# Nanobody design against thymidylate kinase from Gemmataceae

Target sequence: MFFSLDGLDGTGKSTQCRLLVDWLNATGYPATGCIDPGGTELGAKIRSLLLDNRQQMHVRTEALLFMASRAELVETVIRPALEAGRIVISDRYLLANVVYQGHAGDLDPDALWSIGSFSTHGMNPDHIFLLDLPSDQAHQRLVRPHDRMEAKGSTFRERVRQGFLREASRRPDQITIVDASAEIDVVFANLQQLIRPFLER

Starting nanobody, numbered sequentially along the chain: EVQLVESGGGLVQPGGSLRLSCAASGFDIGYYFMSWVRQAPGKGLEWVSYISRGGITINYADSVKGRFTISRDNSKNTLYLQMNSLRAEDTASYYCAREGSQLSDEIVWGQGTLVTVSS

Predicted structure:
């Protein structure tokens, strides 16, 4: 079984991924966590290119670099783990590519889904958990201590959040929205409840 | 070494125009989503405008729609805000900002430039 967690930064995705992997292993379900991009040796080099402020690249090149990292992650980490009977929990996957480079960016979301399906050889999560928190709350956790913002118009972060919510509404049987405003332990308990039915498969 | 420097503010009469510039150094603005944000005296920050790295996606606050135009020149590493039909309520310190990305939450702020609209 393959799950992914997604959402804005500041929603607790990486923490919840770690908690879920630890819980599954502790309760007799072998599990592996991974991160997208950068979950392989090649992916780490690709991640470095994406982070390099001096590297100019076109918007399509950026999107394809994310997909190249993901293609390697699928074939060298995710697929082998699934074939060995392990559960995989990914910290982001193709949905983030569609949202950040499509809905919040300049590219067509449907084209990104199509290219992404090719890039992953049709490897999809059995379910996606979207951690949702109003962007101003997530942003407050990441802002410098003396700077605080009261947004009255659209921002990049709000466009990202709306992009995630739009994809969730298009795919309600594949994407569950999880309220990330609660404490970490409450969010974790909710995720456990959502995963338990899949463990009977 | 990453820096944003705004210029072009000043005193202007209602109905007048100003063009703000934001010169970036230490990074390429063509790689980032960029914003203008303002703070009126005694009030909180207000997002004014946003431009995507490809320049295709542009958004404006309702309060400035039709009067303000965001643009940039990647070859000069400079962001612009053309402000037309200025009103007293546009009086504020104006900041340019480099927005976060998928891999980084950091927002980089300029020091601001003051725009005063009065008779």

All structures and binding changes here are computational predictions, not experimental observations.

## Round 1

The nanobody's CDR1 changes D28→T and Y32→H together scored above the starting design. Position 28 rested against target loop residue Q56 before and after, and position 32 still only grazed target N53, so the contacts did not explain the gain. This design became the reference, the best so far.

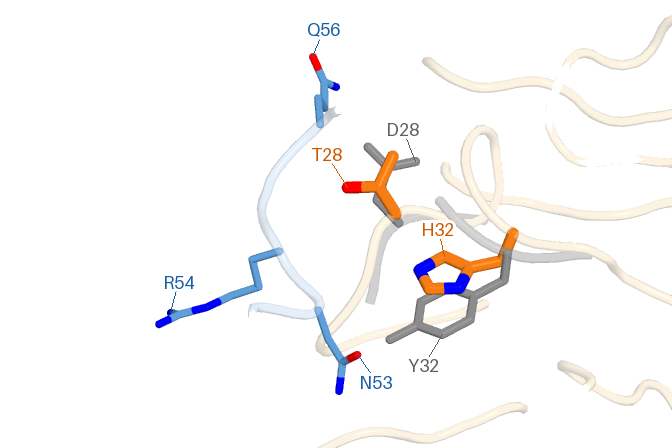
D28→T and Y32→H near target N53, R54 and Q56, with old side chains gray, new ones orange and target residues blue. These views use one predicted model apiece and draw its polar contacts as dashes; some don't hold up in repeat predictions, and the text doesn't count them.

## Round 2

G54→L in CDR2 was predicted to stabilize the complex. Glycine had only brushed target D106, whereas leucine lay against target H58, V59 and D106 and made a backbone hydrogen bond to D106. Covering this partly nonpolar patch probably outweighed the loss of nanobody T57's hydrogen bond to D106. The change was kept.

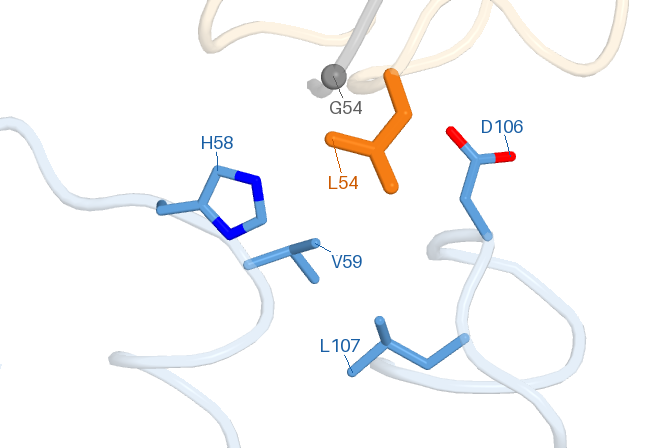
G54→L with target H58, V59, D106 and L107.

## Round 3

With L54→F and, in CDR3, S101→F, predicted affinity decreased sharply. F54 gave up leucine's contacts apart from a faint touch on target V59, while F101 reached target L50 and L51. The rigid ring may have fitted poorly at 54, though either change could have been responsible. Both were dropped.

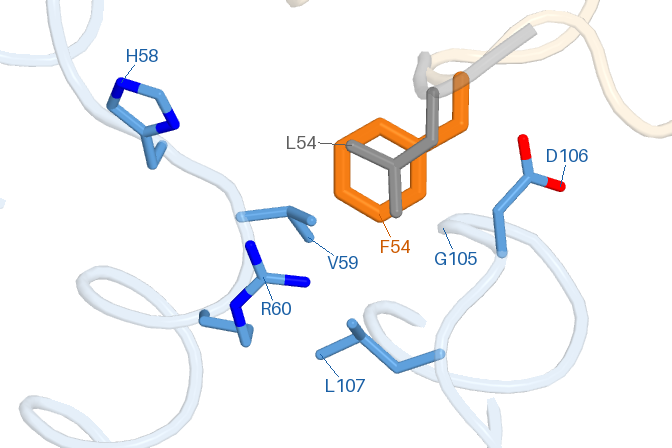
L54→F with target H58, V59, D106 and nearby residues.

## Round 4

L54→E combined with E99→N in CDR3 scored far below the reference. E54 lost contact with target H58 and brought a negative charge near target D106. N99 still met target F156 but lacked glutamate's hydrogen bond to target S154. Either could have been costly, and neither was kept.

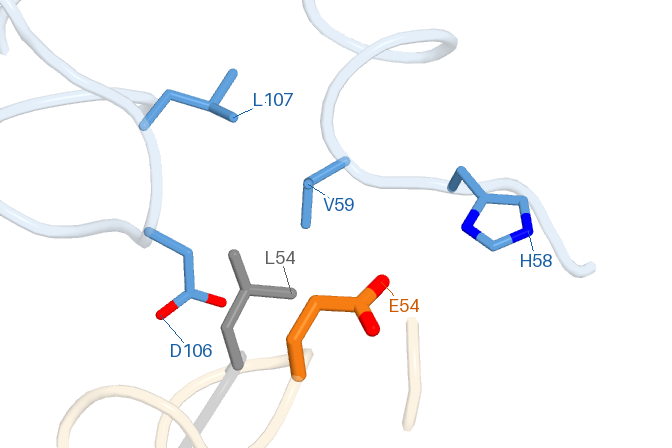
L54→E with target H58, V59, D106 and L107.

## Round 5

H32→Y and D105→P in CDR3 left predicted affinity about the same. Tyrosine replaced a hydrogen bond to target Q56 with simple packing. Proline lost the salt bridge to target R157 and contact with target L142, but also removed a negative charge near target D9, so the effects may have offset each other. The reference stood.

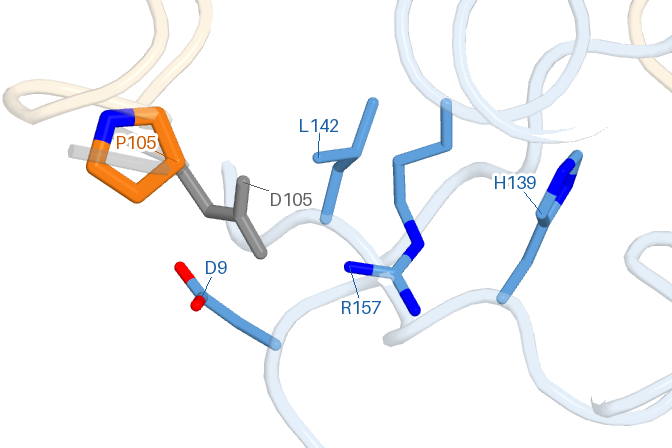
D105→P with target D9, H139, L142 and R157.

## Round 6

L103→R in CDR3 was predicted to destabilize the complex. Leucine had occupied a largely hydrophobic pocket formed by target P37, R47, L50, L51 and F66. Arginine instead hydrogen-bonded to the backbone of target L49, L50, D52 and Q55, and the nanobody shifted. Those bonds apparently could not replace the nonpolar packing, and L103 stayed.

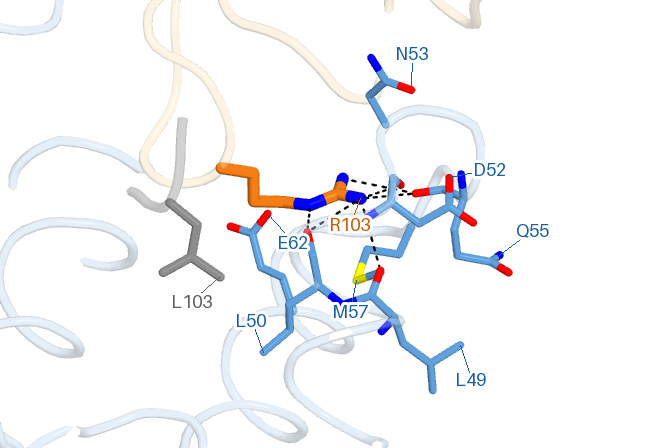
L103→R with target L49, L50, D52, Q55 and nearby residues.

## Round 7

F27→Q in CDR1 with I56→K in CDR2 was superior by the score. Q27 settled against target R54, where phenylalanine had only skimmed target Q56. K56 kept isoleucine's contact with target D106 and added hydrogen bonds, and its positive charge plausibly suited that acidic residue. Both entered the reference, their separate contributions unknown.

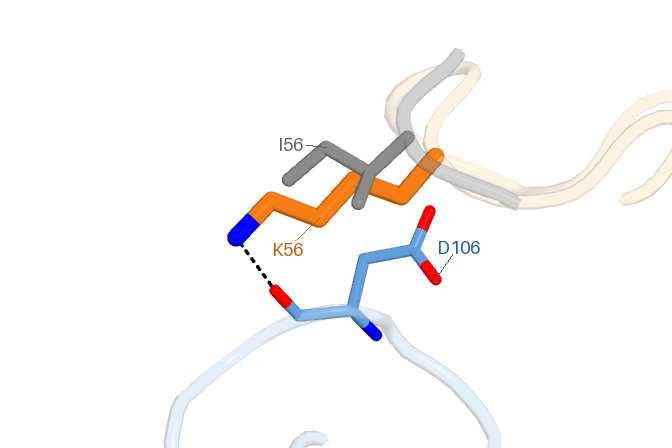
I56→K beside target D106.

## Round 8

The CDR3 pair S101→T and Q102→E scored level with the reference. Position 101 remained at the fringe of target Y100 and F156. E102 kept glutamine's contacts and added a salt bridge to target R92, while two hydrogen bonds disappeared elsewhere. The pair was not adopted.

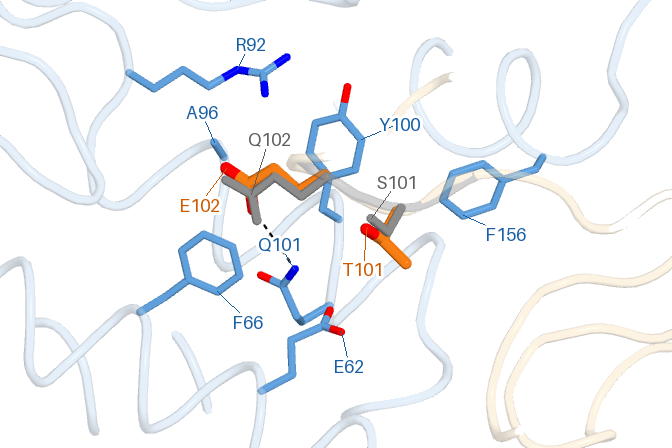
Q102→E and S101→T with target F66, R92, Y100, Q101, F156 and nearby residues.

## Round 9

Predicted affinity decreased with G30→L in CDR1 and L103→F. L30 made little contact. F103 retained target L50, L51 and F66 but lost P37 and R47, and the binding pose moved. The ring may have suited the pocket less well than leucine, though its effect was not isolated. Both were discarded.

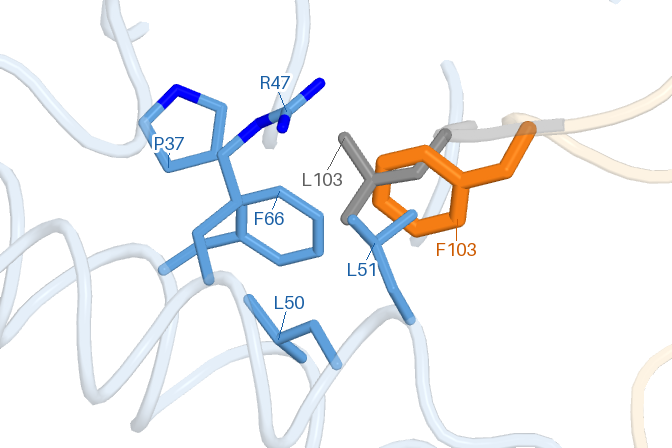
L103→F with target P37, R47, L50, L51 and F66.

## Round 10

G30→S together with Q102→E increased predicted affinity. Serine made fuller contact with target Q56 than glycine had. E102 added target A96 to its contacts with F66 and Y100 and kept the hydrogen bonds to R92 and Q101, while nanobody Y50 regained target R159. Q102→E had been part of a neutral pair in round 8, so it could not be credited alone. Both were carried forward.

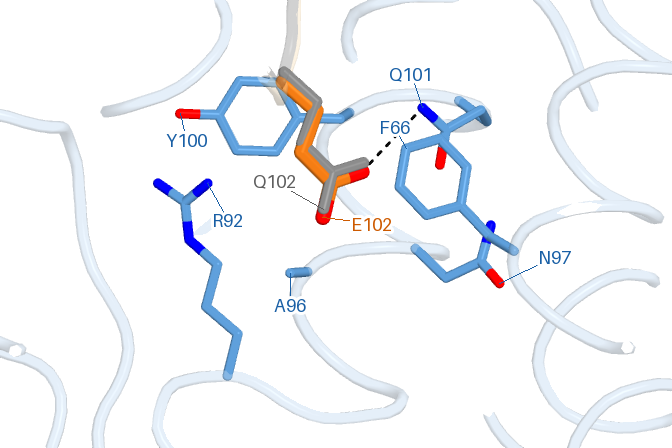
Q102→E with target F66, R92, A96, N97, Y100 and Q101.

## Round 11

R53→L in CDR2 was predicted to destabilize the complex greatly. Leucine preserved contact with target V59 and the backbone hydrogen bond to target D106, but lost target G105 and the salt bridge to target E62. Several CDR1 contacts went too. The charge pair was probably an important anchor, and R53 was retained.

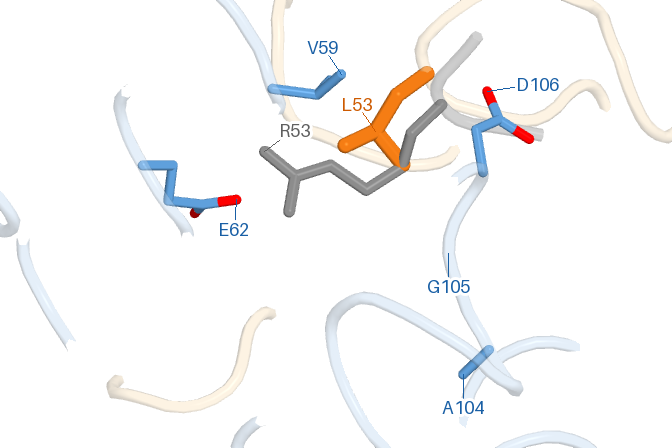
R53→L with target V59, E62, A104, G105 and D106.

## Round 12

L54→N with G100→R in CDR3 was far inferior by the score. The variant could not be placed reliably on the target, so its contacts offered no explanation. Previously, L54 had covered target H58, V59 and D106, and G100 had sat at the edge of target F156. The reference was unchanged.

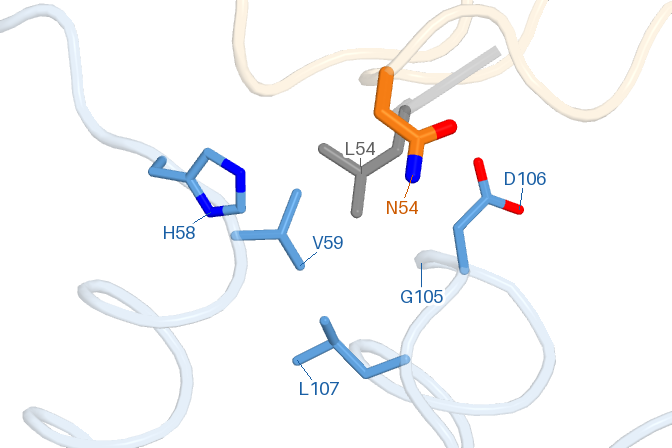
L54→N, laid onto the earlier design's pose, with target H58, V59, G105, D106 and L107.

## Round 13

The CDR3 changes S104→N and D105→P scored far below the reference. Serine had made no lasting contact, and asparagine only grazed target L51. Proline stayed against target D9 but lost the salt bridge to target R157. Since round 5 had tolerated that loss, N104 or the altered background may have mattered. Neither change was kept.

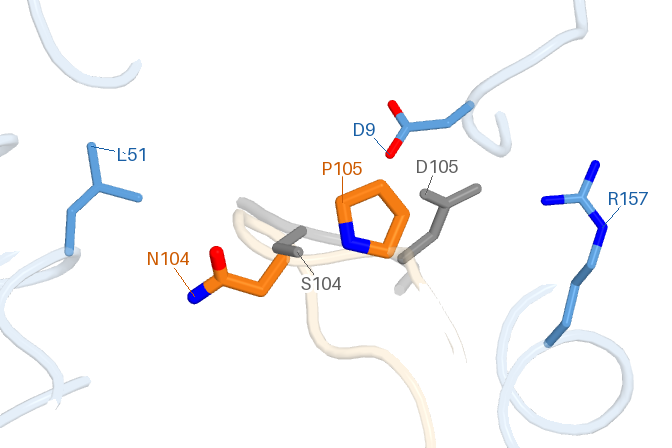
D105→P and S104→N with target D9, L51 and R157.

## Round 14

Predicted affinity decreased steeply with R53→E and L103→F. This time F103 reached all of leucine's pocket partners. E53, however, lost the salt bridge to target E62 and placed a like charge near target D106. Together with round 11, this suggested position 53 as the likelier cause. Both were rejected.

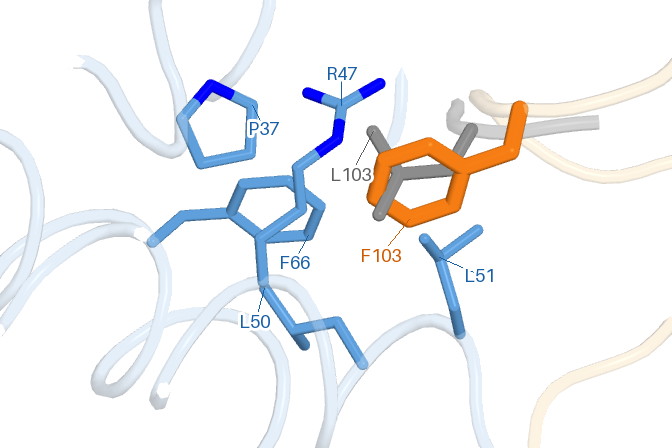
L103→F with target P37, R47, L50, L51 and F66.

## Round 15

G26→F in CDR1 and G55→N in CDR2 were predicted to leave the complex about as stable as before. Position 26 remained marginal to target R54 despite the larger side chain. N55 lost glycine's backbone hydrogen bond to target D106, at no evident net cost. The reference kept both glycines.

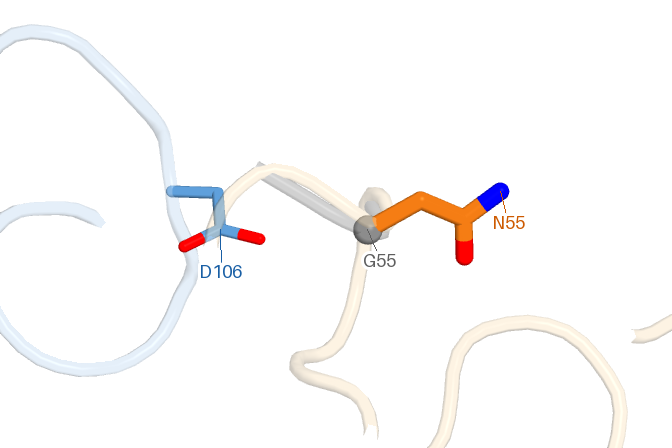
G55→N beside target D106.

## Round 16

F33→S in CDR1 scored about the same as the reference. Phenylalanine had lain across target T155, F156 and R159, whereas serine reached only F156. The ring's extra contacts therefore seemed to contribute little. With no gain, F33 stayed.

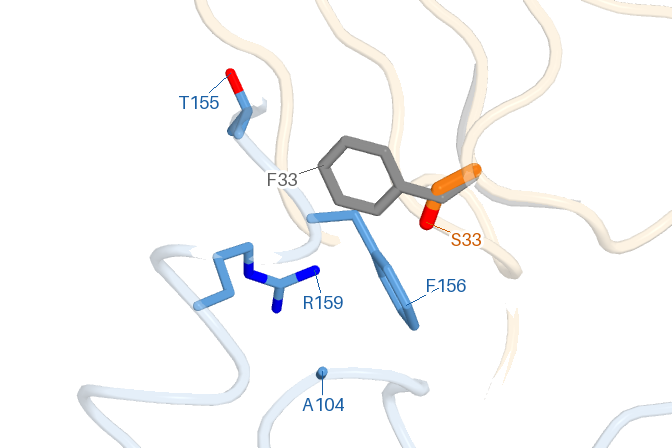
F33→S with target A104, T155, F156 and R159.

## Round 17

E102→M with D105→P was predicted to destabilize the complex severely. Methionine kept the contacts with target F66, A96 and Y100 and the backbone bond to target R92, but lost the hydrogen bond to target Q101. Proline again gave up target R157. A polar tip may be needed at 102, though the two changes were not separated. Both were dropped.

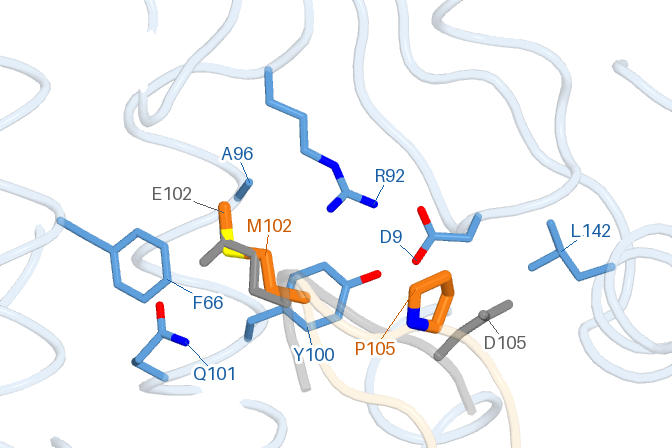
E102→M and D105→P with target D9, F66, R92, Y100, Q101 and nearby residues.

## The final design and what the target favors

The best design was the reference from round 10, carrying F27→Q, D28→T, G30→S, Y32→H, G54→L, I56→K and Q102→E. It scored far above the start, and its interface was predicted with confidence.

Final sequence: EVQLVESGGGLVQPGGSLRLSCAASGQTISYHFMSWVRQAPGKGLEWVSYISRLGKTINYADSVKGRFTISRDNSKNTLYLQMNSLRAEDTASYYCAREGSELSDEIVWGQGTLVTVSS

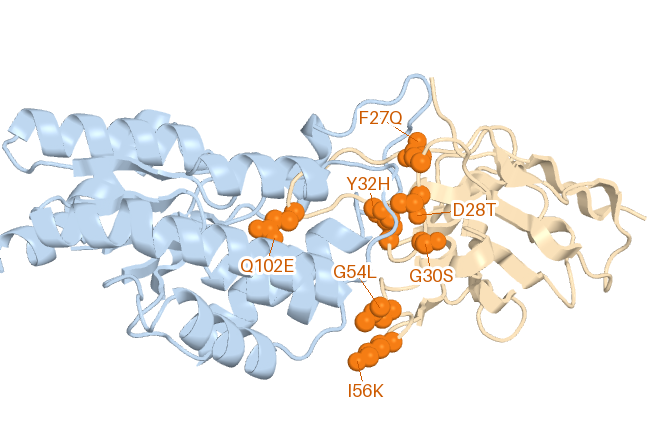
The final complex, with the target pale blue, the nanobody pale orange and side chains that differ from the start as orange spheres.

The predictions favored three nanobody positions most clearly, each supported by a single change: arginine at 53 to pair with target E62, leucine at 54 to cover target H58 and V59, and leucine at 103 to fill the pocket around target L50, L51 and F66.

Paired changes gave weaker support for lysine at 56 beside target D106, glutamate or glutamine at 102 to hydrogen-bond with target Q101, and small polar residues at 28 and 30 against target Q56. The ring at 33 appeared dispensable.

The predictions argued against removing or reversing the charge at 53 and against arginine at 103. Every design that replaced L54 or carried F103 also scored lower, though always with a second change present. Proline at 105 appeared in one neutral design and two much poorer ones, leaving aspartate, paired with target R157, the safer choice.